A tryptophan on a helix, beside a strand rich in aromatic residues, is the landmark of this site on the Tll0287-like domain-containing protein from Ectothiorhodospiraceae.

Target sequence: MKRFALISLLALAAAPVAAQDHVTRVDASRAAIQQFAQTLQGELQAAMQAGGPVQAIEVCHTRAPEIAQQVSGQRGVDLSRTSLKIRNPGNAPDAWEREVLERFDARRAAGENPMHIEEFTYYVRGDEQEFRFMKAIPVGEVCLACHGTAVQAPVIDALNRLYPADAARGYEQGQLRGAFVVRQPM

Starting minibinder: MFTEEEIEEALRNGRVGDYVVEDEDGKLSYLVALLIYKENGEVRELSERMTREEFDEFYDRLQEVRKRLQ

The two are predicted to dock like this:
């Protein structure tokens, strides 16, 4: 048994300082996600208007990782995305992320509002501890052009060129296409 | 496993906390704690280490109790 880690966890959870800690970290995680989503959505909207879904995919391919890196640096967090149906190989879930994504799908299937599905935990590995937060990404109308069941040939060609192992298709509106992941060092 | 009464009391008058623990082989386990605050200032702590399957079952029970308390 790891006495010190267990004692520290339970002691922090019981104190007003511990309650304030997780509230602050959840707020920081949500803010990072909001900044990323607003920035990327603005660029995707412009790309859709300029060149449709093909141009939007190219913007997502180049800009999404850059925006995530920028937001992470500006806010002092590690922001990424993950999915059970992988388009970008760098978004493959680890063991915990996979478990959370499966829970998110079950919650959505049980009727929970996909806009409110999120989870956090304190993750322990050896003597290291980090805060982790995940928030579901619901499929919207714009997402279906590239993730839906009837993706058009120019979009398929762009996806095959940019993401040769793409599995992120066949979604319907209201399903979850993945989740944001925010990690914060403790 | 925690009783429904214990979960309910923690949701009303306490806190439910969890940590995810990764072992050397990358296998996940969960430490779940119910912290129940008593009127006399005493904190009753109940904790349980769970496998992934036990945690999934606990999580379902937690959500059902939370729904009833709304």
């Amino acid at each position: 048994m790891k006495r010190f880690a267990l004692i520290s966890l339970l002691a922090l959870a019981a104190a007003p300082v511990a309650a304030q800690d997780h509230v602050t970290r959840v707020d920081a995680s949500r803010a990072a996600i909001q900044q990323f989503a607003q920035t990327l959505q603005g660029e995707l909207q412009a790309a859709m208007q300029a060149g449709g879904p093909v141009q939007a995919i190219e913007v997502c391919h180049t800009r999404a990782p850059e925006i995530a890196q920028q937001v992470s640096g500006q806010r002092g967090v590690d922001l990424s995305r993950t999915s059970l149906k992988i388009r970008n190989p760098g978004n493959a879930p680890d063991a915990w992320e996979r478990e959370v994504l499966e829970r998110f799908d079950a919650r959505r299937a049980a009727g929970e509002n996909p806009m409110h599905i999120e989870e956090f935990t304190y993750y322990v590995r050896g003597d290291e501890q980090e805060f982790r937060f995940m928030k579901a990404i619901p499929v919207g109308e714009v997402c279906l052009a590239c993730h839906g069941t009837a993706v058009q040939a120019p979009v398929i060609d762009a996806l095959n060129r940019l993401y040769p192992a793409d599995a992120a298709r066949g979604y319907e509106q209201g399903q979850l296409r993945g989740a944001f992941v925010v990690r914060q060092p403790m | 496993m925690f009783t429904e009464e214990e979960i309910e009391e923690a949701l009303r008058n306490g806190r439910v906390g969890d940590y995810v623990v990764e072992d050397e082989d990358g296998k996940l386990s969960y430490l779940v704690a119910l912290l129940i605050y008593k009127e006399n200032g005493e904190v009753r702590e109940l904790s349980e280490r769970m496998t992934r399957e036990e945690f999934d079952e606990f999580y379902d029970r937690l959500q059902e109790v939370r729904k009833r308390l709304q």

That tryptophan is target Trp96, and the binder's first strand pairs with the nearby target strand at Tyr122 and Val124. All structures and outcomes here are computed predictions, not measurements. Each mutant is compared with the parent sequence, the best design up to that point.

## Mutant 1: Glu22Gln

Binder Glu22, on the first strand, hydrogen-bonds to target Tyr123, pairs backbones with Val124 and forms a salt bridge with Arg125. The Glu22Gln form is predicted to grip the target less tightly and is dropped. No reliable pose emerges. Glutamine keeps the size but removes the charge, so losing the salt bridge is a plausible cause.

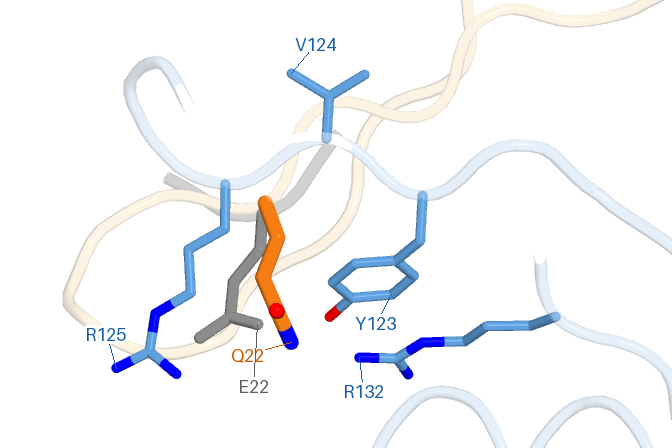
Glu22Gln overlaid on the parent pose, with the old side chain gray, the new one orange and target Tyr123, Val124 and Arg125 blue. Dashes in these pictures mark polar contacts in a single prediction; the text goes by what most predictions agree on, which may be fewer bonds.

## Mutant 2: Glu45Asp

Binder Glu45, on the third strand, has no consistent target contact. The predicted affinity of the Glu45Asp mutant comes out behind the parent sequence, so glutamate stays. The mutant's placement is uncertain, and the contacts do not explain the loss.

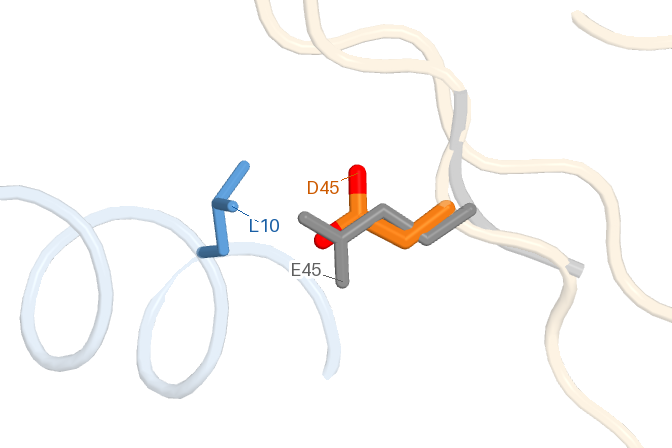
Glu45Asp overlaid on the parent pose, with target Leu10.

## Mutant 3: Tyr59Phe

Binder Tyr59, on the second helix, lies against target Arg103 and Arg107 and hydrogen-bonds to the latter. With Tyr59Phe in place, modelled binding stays about level. Phenylalanine still meets both arginines, and binder Lys67 reaches target Ala110. The hydroxyl appears dispensable, though the parent sequence keeps tyrosine.

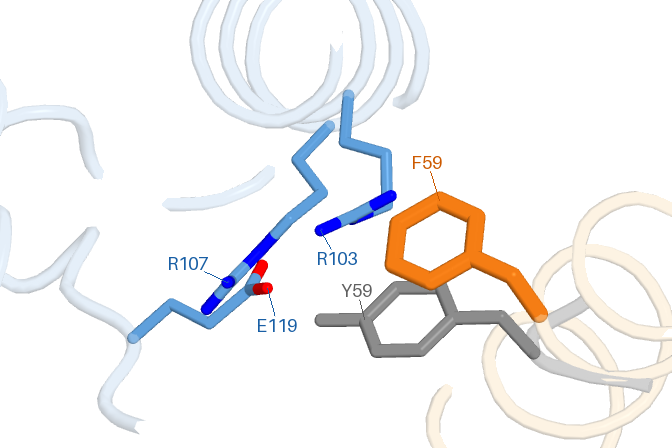
Tyr59Phe with target Arg103, Arg107 and Glu119.

## Mutant 4: Asp18Thr and Leu28Tyr

Binder Asp18, on the first strand, hydrogen-bonds to target Thr121, while binder Leu28, in a loop, touches target Ala95, Trp96 and Tyr123. Bearing Asp18Thr and Leu28Tyr, the binder is predicted to bind more strongly, and both carry forward.

In a shifted pose, Thr18 pairs backbones with target Tyr122, and Tyr28 rests on target Glu99. Binder Arg15 and Arg66 gain salt bridges to target Glu118 and Glu112 respectively, though binder Val20 leaves target Trp96. Better strand pairing may contribute, but neither substitution can be credited alone.

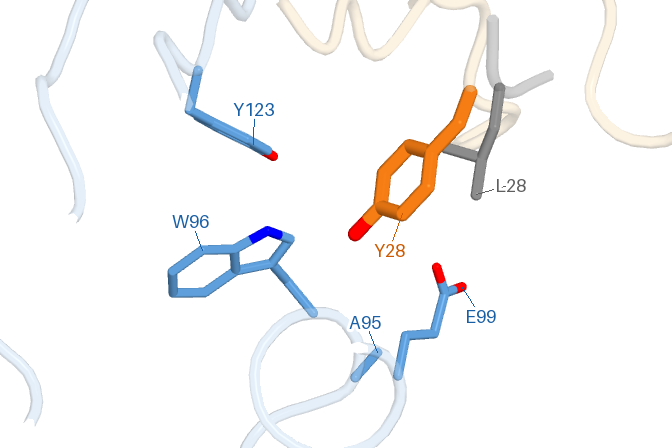
Leu28Tyr with target Ala95, Trp96, Glu99 and Tyr123, the earlier binder overlaid on the new pose.

## Mutant 5: Glu45Tyr

Glu45Tyr puts a ring at a binder position still lacking a steady target partner. Compared with the parent sequence, this mutant shows a large loss of predicted affinity and is discarded. It has no dependable pose, leaving the cause unclear.

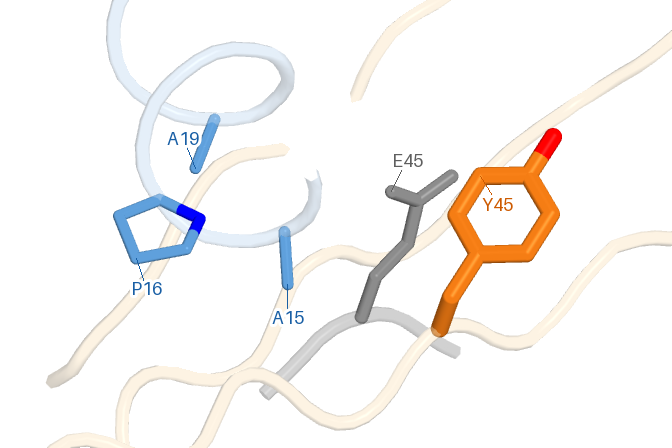
Glu45Tyr with target Ala15, Pro16 and Ala19.

## Mutant 6: Thr18Val

Binder Thr18 pairs with the backbone of target Tyr122. The Thr18Val form is expected to grip far less tightly, so threonine stays. The model cannot place it reliably. Valine swaps a hydroxyl for a methyl, suggesting that polarity matters, although a backbone contact does not explain why.

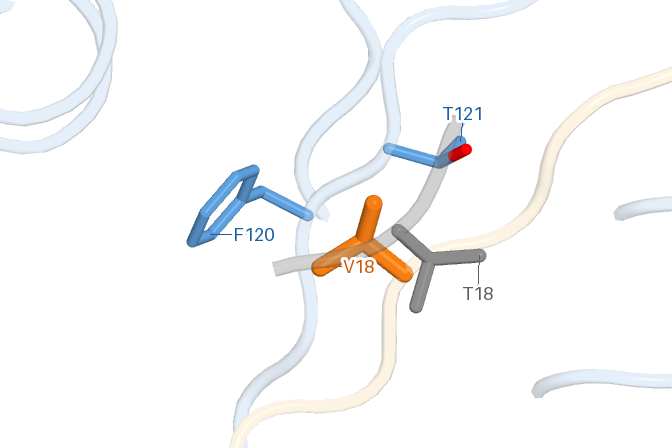
Thr18Val with target Phe120 and Thr121.

## Mutant 7: Arg52Ser and Tyr59Trp

On the binder's second helix, Arg52 forms a salt bridge with target Glu99, and Tyr59 leans on target Arg103 and Arg107. With Arg52Ser and Tyr59Trp, computed affinity comes out behind the parent sequence, and neither is kept. The pose is unresolved; the lost charge, the larger ring or both could be responsible.

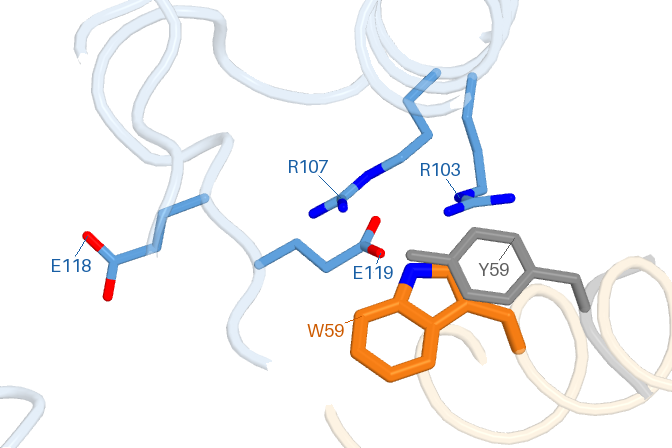
Tyr59Trp with target Arg103, Arg107, Glu118 and Glu119.

## Mutant 8: Arg15Gly

Binder Arg15, on the first strand, touches target Phe120 and forms a salt bridge with Glu118, but sits near the like-charged Arg30. With Arg15Gly in place, predicted binding falls sharply, and the mutant is dropped. No trustworthy pose results. Glycine removes the side chain, probably sacrificing its contacts and loosening the strand.

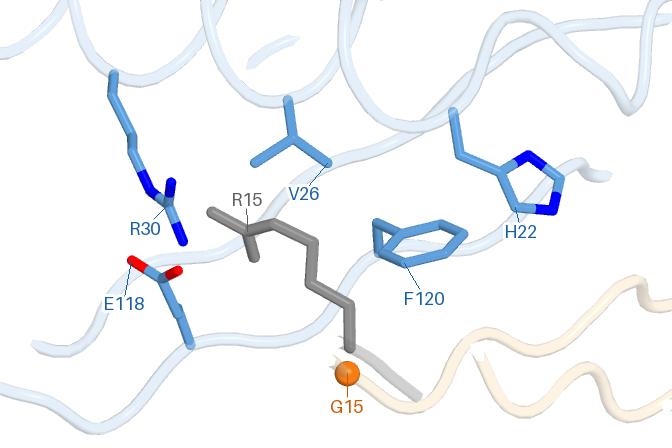
Arg15Gly with target Arg30, Glu118 and Phe120.

## Mutant 9: Leu35Val

Binder Leu35, on the second strand, rests against target His22. Bearing Leu35Val, the binder is predicted to bind far less strongly, so leucine stays. Its position on the target is uncertain. The shorter side chain may fall short of the histidine or disturb the binder's own packing.

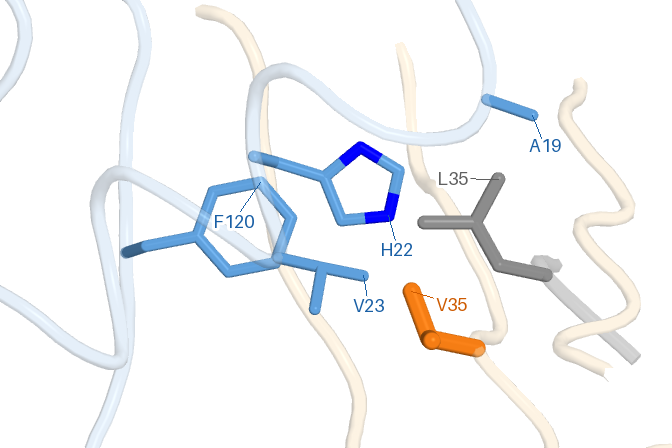
Leu35Val with target Ala19, His22, Val23 and Phe120.

## Mutant 10: Glu22Phe and Gln63Lys

Binder Glu22 still engages target Tyr123, Val124 and Arg125, while binder Gln63, on the second helix, touches target Arg107. The binder carrying Glu22Phe and Gln63Lys shows a large loss of computed affinity, and both are discarded. No clear pose emerges. Removing an acid beside one arginine and adding positive charge beside another could each hurt, but their effects cannot be separated.

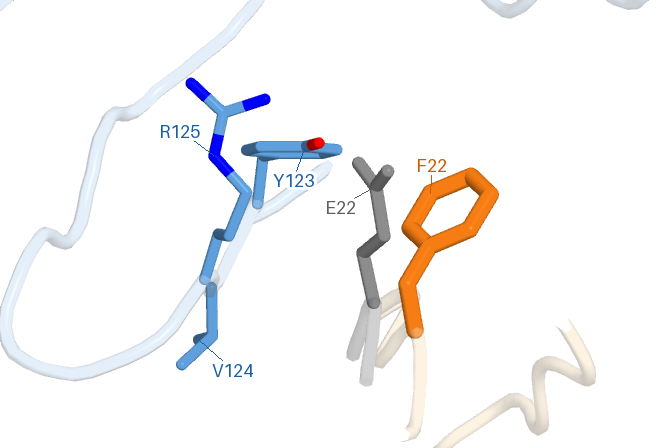
Glu22Phe overlaid on the parent pose, with target Tyr123, Val124 and Arg125.

## Mutant 11: Arg15Trp

Binder Arg15 contacts target Glu118 and Phe120, close to Arg30. The Arg15Trp form is predicted to grip far more tightly and becomes the parent sequence.

The indole lies against target Val23, Val26 and Phe120. As the pose shifts, binder Thr18 gains backbone pairing with target Phe120, and binder Val20 and Val21 meet target Trp96 and Val124 respectively. Binder Leu35 and Tyr37 release target His22. A large ring probably covers this hydrophobic patch better than arginine while relieving repulsion from Arg30; glycine also removes the charge but covers nothing.

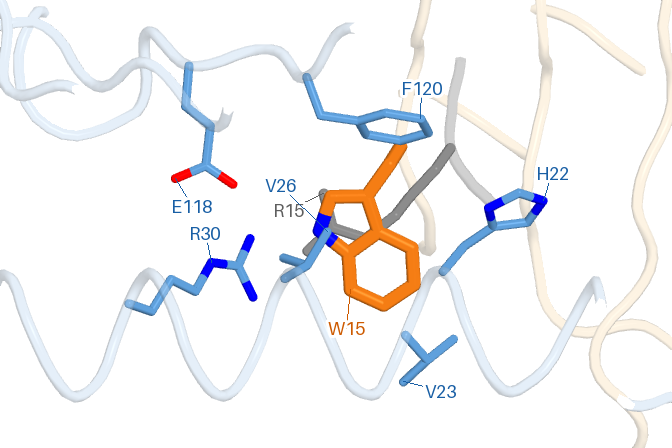
Arg15Trp with target Val23, Val26, Arg30, Glu118 and Phe120.

## Mutant 12: Phe55Leu

Binder Phe55, on the second helix, contacts target Trp96 and Arg103. The predicted affinity of the Phe55Leu mutant comes out ahead, and it becomes the parent sequence.

Leucine only grazes target Trp96, which also loses binder Leu31. However, binder Trp15 and Tyr59 gain hydrogen bonds to target Glu118 and Arg103 respectively. Less bulk may let the surrounding interface settle.

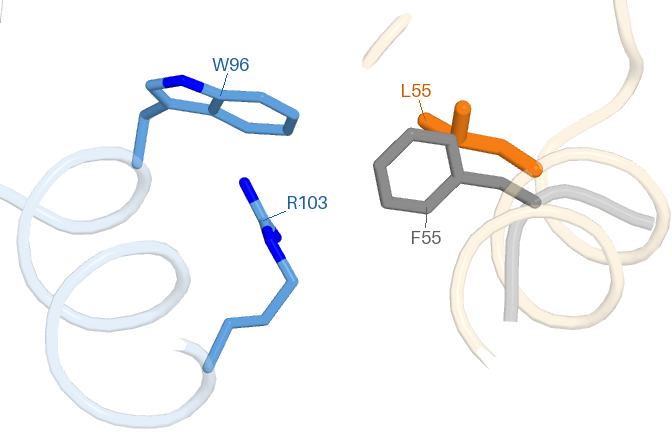
Phe55Leu with target Trp96 and Arg103.

## Mutant 13: Glu24Leu and Leu55Tyr

Binder Glu24, in a loop, has no lasting target contact, and binder Leu55 brushes target Trp96. With Glu24Leu and Leu55Tyr in place, modelled binding falls steeply, and neither is kept.

Leu24 skims target Arg125, and Tyr55 scarcely reaches target Arg103 and Glu119. The pose shifts, moving binder Trp15 from target Val23, Val26 and Arg30 onto Ala18 and His22. Renewed bulk at position 55 may be responsible, but Glu24Leu cannot be excluded.

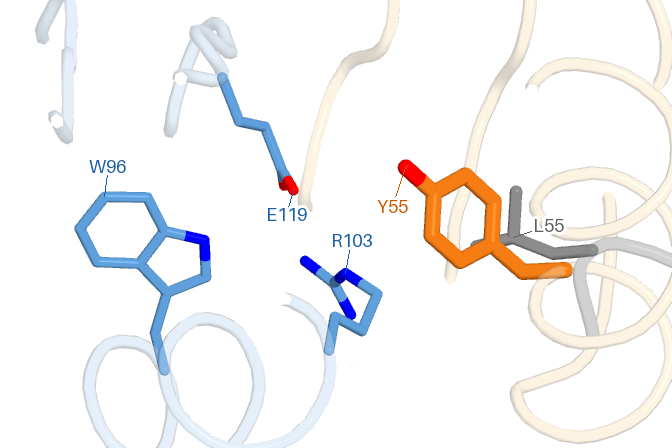
Leu55Tyr with target Trp96, Arg103 and Glu119.

## Mutant 14: Glu22Arg

Binder Glu22 hydrogen-bonds to target Tyr123 and the Val124 backbone, and now touches Arg125 without a salt bridge. Bearing Glu22Arg, the binder is expected to bind far less strongly, so glutamate stays. It docks differently, with Arg22 against target His116. Repulsion from Arg125 is plausible, consistent with the losses whenever this acid is replaced.

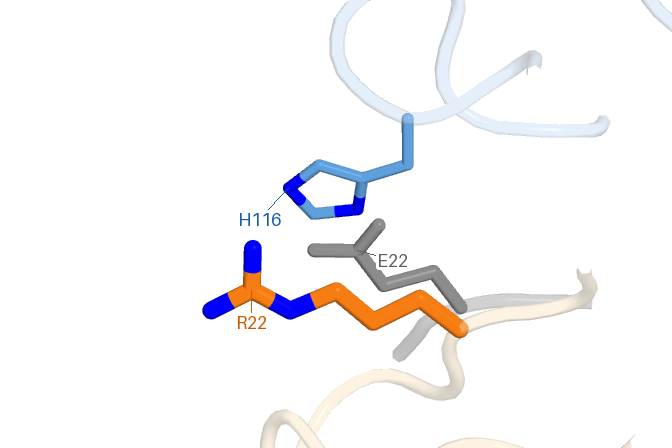
Glu22Arg with target His116, the earlier binder overlaid on the new pose.

## Mutant 15: Glu45Trp

Binder Glu45 now touches and hydrogen-bonds to target His22. Compared with the parent sequence, the Glu45Trp mutant shows a large loss of predicted affinity and is dropped.

Tryptophan meets target Ala18 and His22 without that hydrogen bond. The pose shifts, and binder Trp15 loses target Arg30 and Glu118. Glutamate's reach and charge together may matter, since aspartate and tyrosine also fare worse, though they do so before this contact appears.

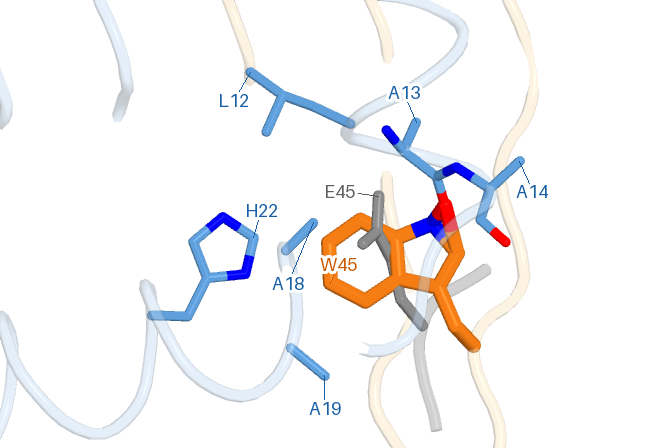
Glu45Trp with target Ala18, Ala19 and His22.

## What the predictions favor

The best design carries Arg15Trp, Asp18Thr, Leu28Tyr and Phe55Leu. It is predicted to bind far more strongly than the start, with a confidently modelled interface.

Final sequence: MFTEEEIEEALRNGWVGTYVVEDEDGKYSYLVALLIYKENGEVRELSERMTREELDEFYDRLQEVRKRLQ

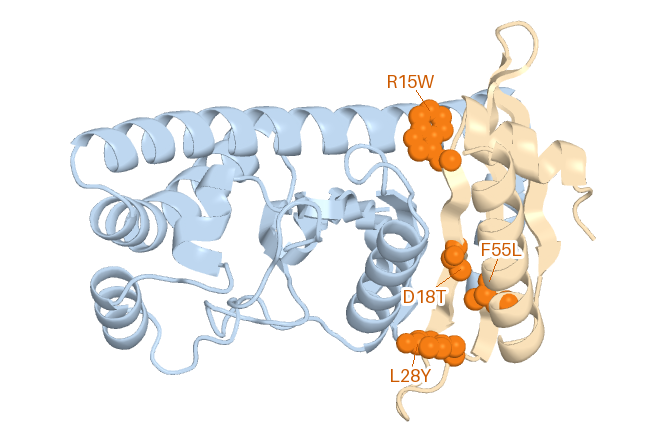
The final complex, with the target pale blue, the binder pale orange and the substituted side chains as orange spheres.

The predictions favor a binder strand paired with target Phe120, Tyr122 and Val124 through binder Thr18, Val20 and Glu22. They prefer threonine to valine at 18, a large aromatic at 15 over target Val23, Val26 and Phe120, and an acid at 22 beside target Tyr123 and Arg125.

On the binder's second helix, they favor leucine over phenylalanine at 55 and accept tyrosine or phenylalanine at 59 against target Arg103. Binder Arg52 and Arg66 complement target Glu99 and Glu112, though neither is tested alone. The changes to avoid are stripping the side chain from binder position 15, neutralizing or reversing the charge at 22, shortening Leu35, and making Glu45 shorter or aromatic.